User: Which surface does this 90-residue minibinder cover on the ERCC4 domain of the Schizosaccharomyces pombe DNA repair protein rad16?

Target: RVIVDLREFRSSLPSILHGNNFSVIPCQLLVGDYILSPKICVERKSIRDLIQSLSNGRLYSQCEAMTEYYEIPVLLIEFEQ

Starting binder: SLSLFNLYKKGVKKLNKKQLEILKRLLEVLAKVPKWVYVLVVFSDGSVAYVSEKTSKMVIDKGKIYLYDKNDKLLKKFNSVEEFIKYLSQ

Backbone model:
């Protein structure tokens, strides 16, 4: 089962998860985009979001928050082809 | 984390020069985070962006980088971001 932040439903990944037999549970999340288990939190970053987060200092804050609440914080970085 | 990442199995591709610079900047920030952070780097076509087909995950901890296989066996350790980026660029 995967908890998916409401803002992620603008992307294709939640529907891909559903199509691959994952139980997708929408939820408003304060930290992270995908909760894979009570211990595992995933933040998905497109390359554009990554560059912006590097420039404005938000990347560090996001990672710090994830490490505070989850034993296994994961960054999923997506480059374009 | 690992079940989600099964969707990203289309092979292994190398990062180009621009992508390596962005990765370097990312890892320099993550090196300052006080706890472990897992990083998975992928392309939008579903391929994985590591040089080794055996590498399942990358962990950044206290400025060091550890590569593990799917069974959590340590494959390679780098003592700095700079050392790791140099390795990837070869």

Expert: It covers a largely hydrophobic surface, pairing a strand with the target's P73 to F79 stretch and laying a helix on either side. All structures and binding effects here are computed predictions, not experimental measurements.

User: The first design changes binder L to T at position 7, Q to M at 19 and I to G at 22. L7 touches target I16, L17 and N20, Q19 touches target F79, and I22 meets target I47, L50 and F79. Does it attach better?

Expert: No, it is predicted to attach far less well, and no reliable pose emerges. Losing two large hydrophobic side chains and putting glycine in a helix could both hurt, but the effects cannot be separated.

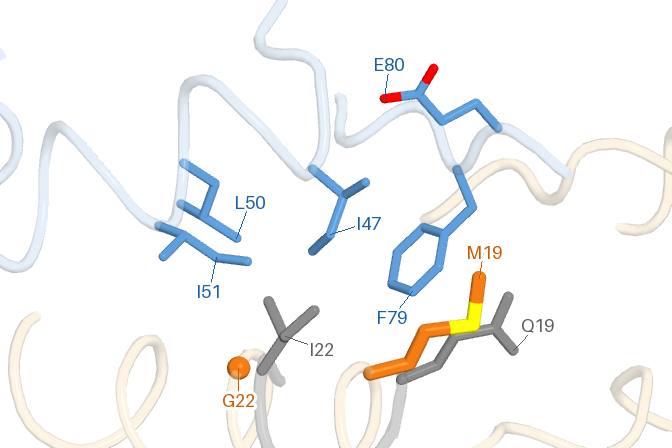
Binder I to G at 22 and Q to M at 19 near target I47, L50 and F79, with old side chains gray, new ones orange and target residues blue. Throughout, dashed lines are the polar contacts of just the one model drawn; the text follows the consensus of the predictions, so the two can differ.

User: Binder L26 rests against target L59, L75 and I77. If L to F at position 26 is the only difference from the start, does binding remain the same?

Expert: No, predicted binding decreases sharply. The binder cannot be placed with confidence, so the new contacts are unknown. The ring is probably too bulky for this space between the target's helix and strand.

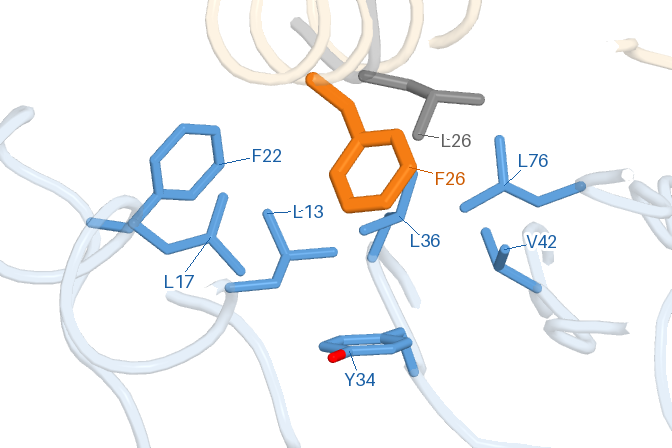
Binder L to F at 26, with the old binder laid onto the new pose and target L13, L17, F22 and L36 drawn.

User: Suppose we change binder S to L at position 3, L to V at 4 and L to M at 40. S3 touches target F22, and L4 touches target L17, L36 and V42. L40 contacts target L76 and makes backbone hydrogen bonds with L75 and I77. Do we lose affinity?

Expert: No, predicted affinity is roughly kept, and the start remains the best design so far. Binder L3 has no steady partner, V4 touches target L17, F22 and L36, and M40 retains only the backbone bonds. Small gains and losses may cancel.

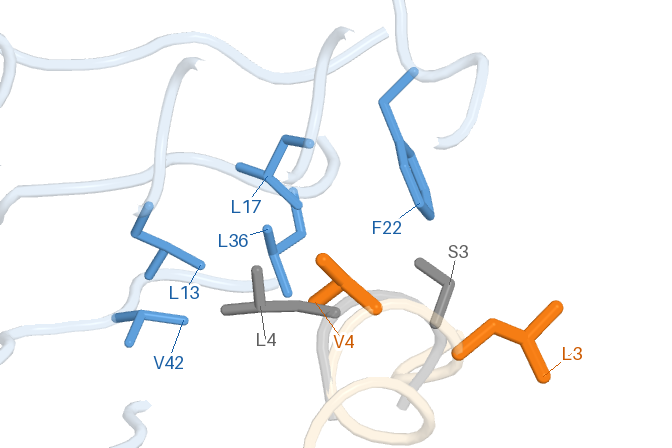
Binder L to V at 4 and S to L at 3 near target L17, F22 and L36.

User: With only L to A at position 40, shortening the binder side chain that lies on target L76, does it attach better?

Expert: No, it is predicted to attach less well. Alanine keeps both backbone bonds but misses target L76. Methionine also lacks that contact, so the cost may instead reflect alanine's small size or weaker preference for strands.

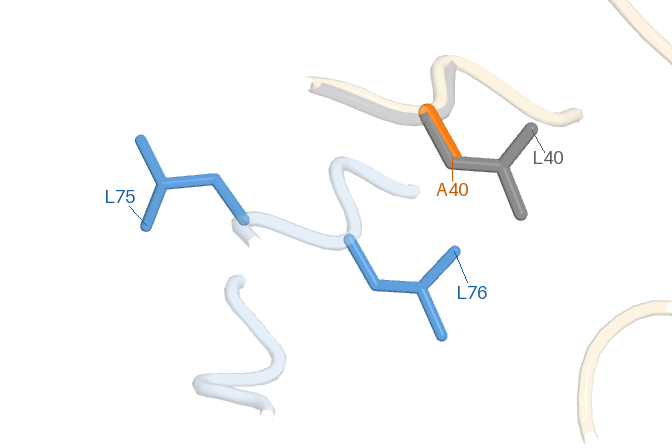
Binder L to A at 40 beside target L75 and L76.

User: Consider binder W to P at position 36, L to P at 40 and V to P at 42. W36 grazes target T67 and P73, and L40 pairs with the target strand. V42 touches target L76 and E78 and bonds to the backbone of I77 and F79. Does binding remain the same?

Expert: Yes, modelled binding is about the same, and the mutations are not kept. Binder P36 still grazes its neighbours, P40 touches target V74, and P42 only brushes target L76 and I77. The backbone bonds at 40 and 42 disappear, consistent with proline lacking an amide hydrogen. New contacts from binder Y8 to target L13 and R44 may compensate, but the tolerance is largely unexplained.

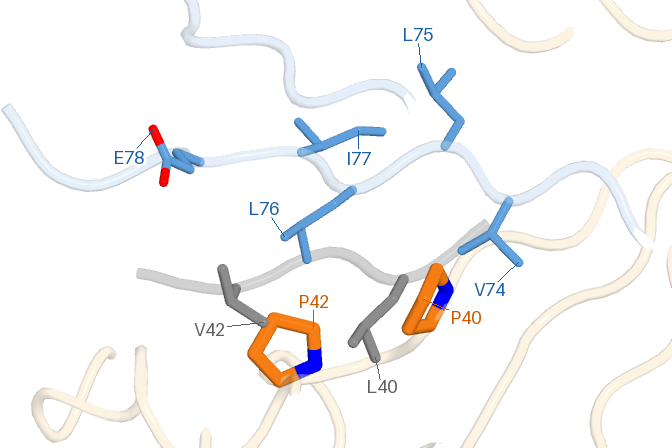
Binder L to P at 40 and V to P at 42 along target V74 to E78.

User: Binder S44, in a loop, makes a backbone hydrogen bond with target F79. If we change S to T at position 44, do we lose affinity?

Expert: No, we gain predicted affinity, making this the best design so far. Threonine keeps the bond and adds contact with target E80. Its extra methyl group probably extends the packing and may steady the loop.

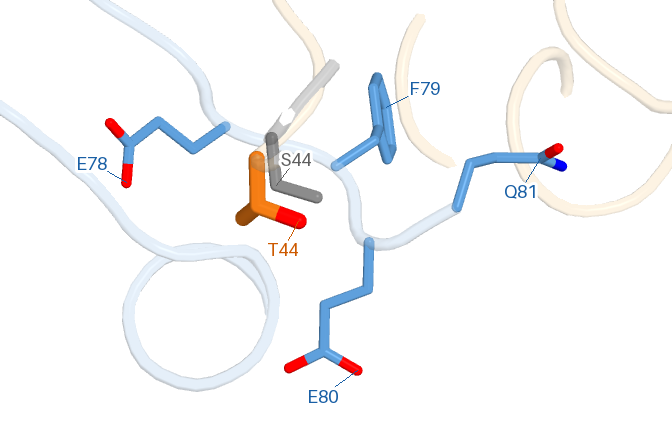
Binder S to T at 44 near target F79 and E80.

User: Keeping T44, we change binder N to H at position 16, I to F at 22 and Y to M at 38. N16 has no steady partner, while I22 touches target I47, L50, I51 and F79. Y38 touches target I72 and V74 and bonds to the backbone of P73 and L75. Does it attach better?

Expert: No, it is predicted to attach about as before, so these are set aside. Binder H16 stays unengaged, the phenylalanine keeps all its predecessor's partners except target L50, and M38 loses only target I72. Both replacements at the interface are hydrophobic, which may preserve enough packing.

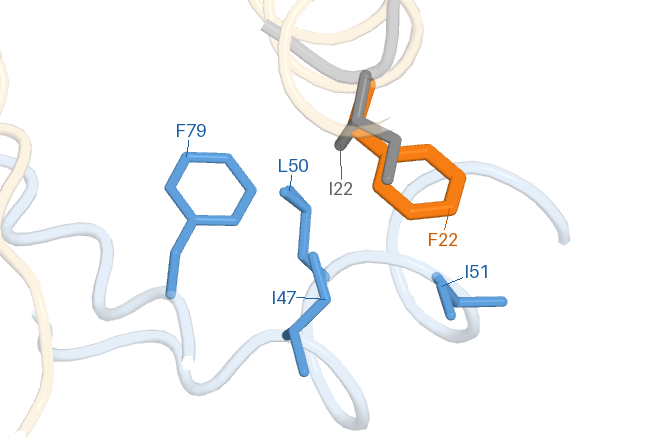
Binder I to F at 22 among target I47, L50, I51 and F79.

User: Binder S3 touches target F22, V33 touches target Y60, and W36 skims target T67 and P73. With S to Y at position 3, V to I at 33 and W to P at 36, does binding remain the same?

Expert: No, predicted binding increases, and all three join T44 in the best design so far. Binder Y3 touches target V2, F22 and L36 and hydrogen bonds to the L36 backbone. I33 reaches target C63 as well as Y60, while P36 stays peripheral. The larger side chains at 3 and 33 plausibly cover more hydrophobic surface, though no single mutation can take the credit.

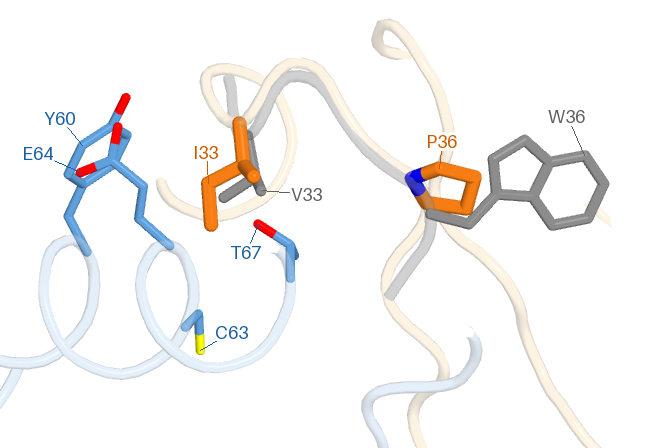
Binder V to I at 33 and W to P at 36 near target Y60, C63 and T67.

User: Binder V42 lies on target L76 and E78. If we change V to Y at position 42, do we lose affinity?

Expert: Yes, predicted affinity falls. Tyrosine keeps the same partners and backbone bonds, but binder Y3 leaves target F22 and L36. The large ring may displace the binder's first helix.

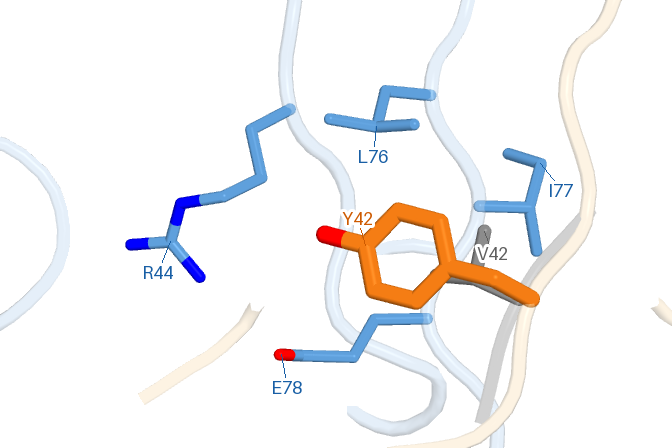
Binder V to Y at 42 near target R44, L76 and E78.

User: Binder D45, in a loop, only brushes target Q81. After D to H at position 45, does it attach better?

Expert: No, it is expected to attach less well. Histidine finds no lasting target contact. Aspartate's charge or its fit in the loop may matter, but the contacts do not settle why.

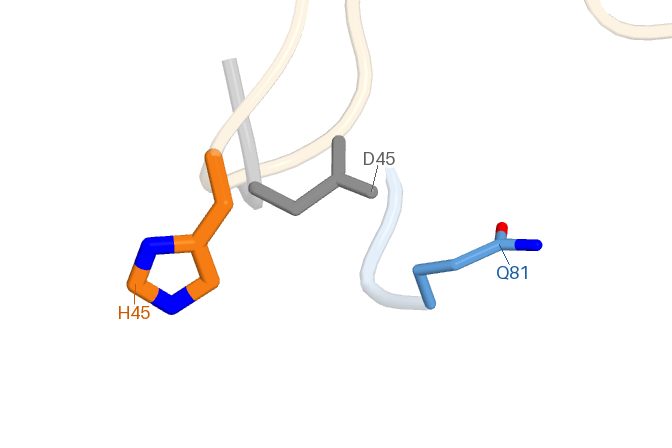
Binder D to H at 45 near target Q81.

User: Take binder Y to I at position 3, R to K at 25 and L to P at 40. Y3 touches target V2, F22 and L36, R25 touches target L54, and L40 lies along target L75 to I77. Does binding remain the same?

Expert: No, computed binding decreases greatly. Binder I3 moves to target L13, I16 and L17, while K25 stays on target L54. P40 touches target V74 to L76 and keeps the I77 backbone bond but loses the one to L75. Binder Y8 also loses its bond to target E78. A shifted first helix may contribute, and proline alone cannot be blamed, since an earlier combination tolerates it at 40.

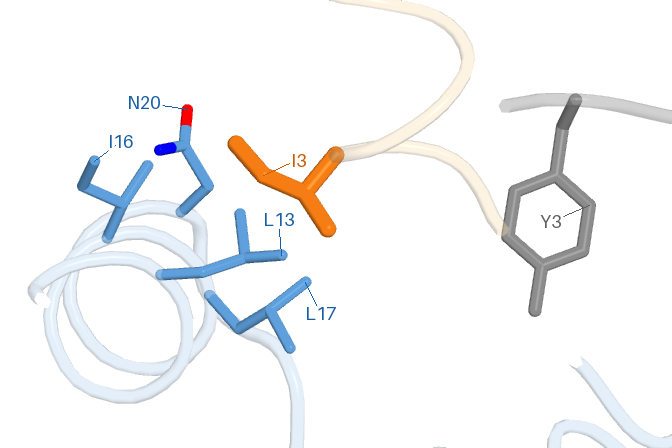
Binder Y to I at 3, with the old binder laid onto the new pose near target L13, I16 and L17.

User: Binder V29, in the second helix, touches target L59 and Y60. If we change V to I at position 29, do we lose affinity?

Expert: No, predicted affinity is about level, and valine stays. Isoleucine meets the same partners, so its extra carbon seems to add little.

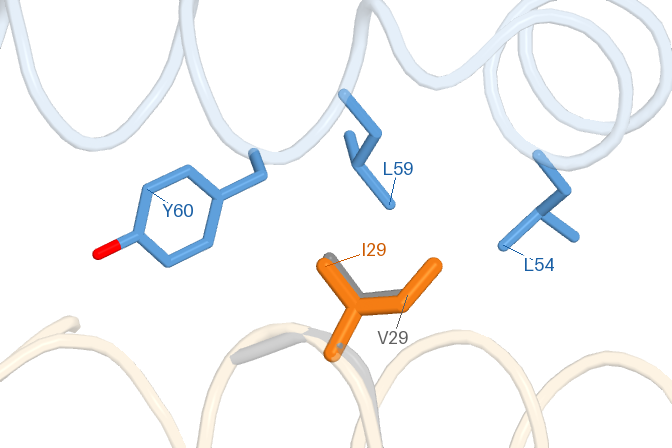
Binder V to I at 29 near target L54, L59 and Y60.

User: Binder L26 still sits against target L59, L75 and I77. After L to A at position 26, does it attach better?

Expert: Yes, it is predicted to attach better and becomes the best design so far. Alanine trades those partners for target L50, and binder I33 gains target E64. Given the poor result with phenylalanine, a small, helix-favoring residue probably lets this helix settle more comfortably.

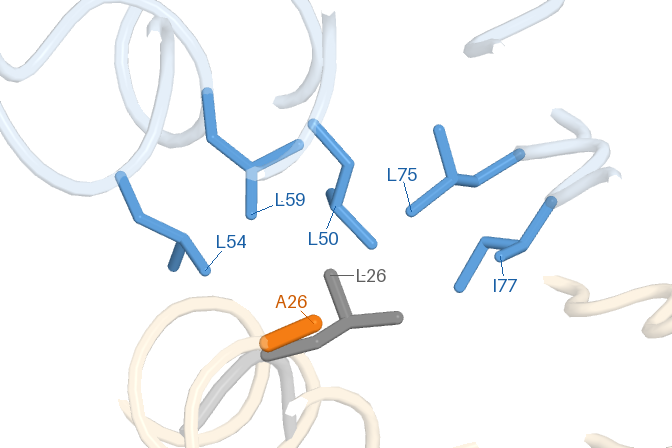
Binder L to A at 26 among target L50, L59, L75 and I77.

User: Binder Y38 now touches target I72, P73 and V74. With Y to V at position 38 as the only difference, does binding remain the same?

Expert: Yes, predicted binding is about the same, and tyrosine stays. Valine keeps contact with target V74 and the backbone bonds to P73 and L75. As with methionine, this suggests the ring is dispensable.

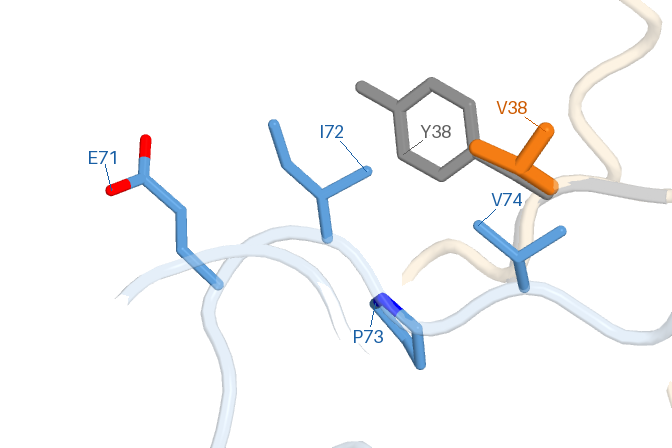
Binder Y to V at 38 near target I72, P73 and V74.

User: Which design is best overall?

Expert: It combines S to Y at position 3, L to A at 26, V to I at 33, W to P at 36 and S to T at 44, and is predicted to bind far better than the start.

Its sequence is: SLYLFNLYKKGVKKLNKKQLEILKRALEVLAKIPKPVYVLVVFTDGSVAYVSEKTSKMVIDKGKIYLYDKNDKLLKKFNSVEEFIKYLSQ

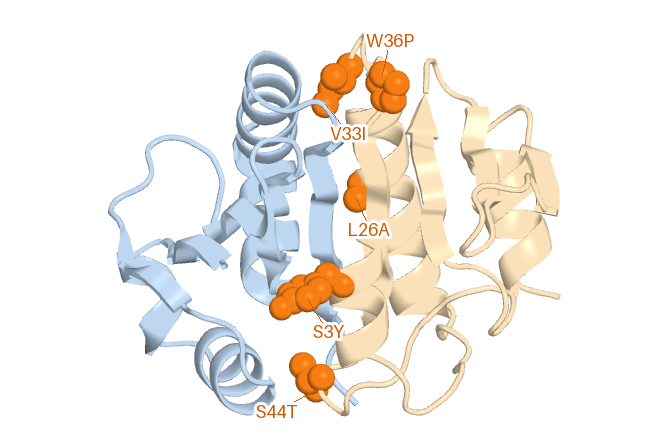
The whole final complex, with the target pale blue, the binder pale orange and side chains that differ from the start as orange spheres.

User: What does this target want from a binder?

Expert: The predictions favor a paired strand flanked by hydrophobic helix faces. Binder positions 38, 40, 42 and 44 bond to the target backbone, with varied side chains accepted at 38, leucine over alanine at 40, valine over tyrosine at 42, and threonine over serine at 44, followed by aspartate at 45.

On one side, binder Y3, L4 and L7 cover target F22, L36 and L17, while Y8 bonds to target E78. On the other, hydrophobic residues at 22, 29, 30 and 33 cover the target from I47 to E64, with a small residue preferred at 26. Binder Y3, I33 and P36 are favored as a set.

The predictions argue against bulky rings at 26 and 42, alanine at 40 and histidine at 45. Shrinking 7 and 22 also looks risky and strand prolines give mixed results, though both lessons rest on combined mutations.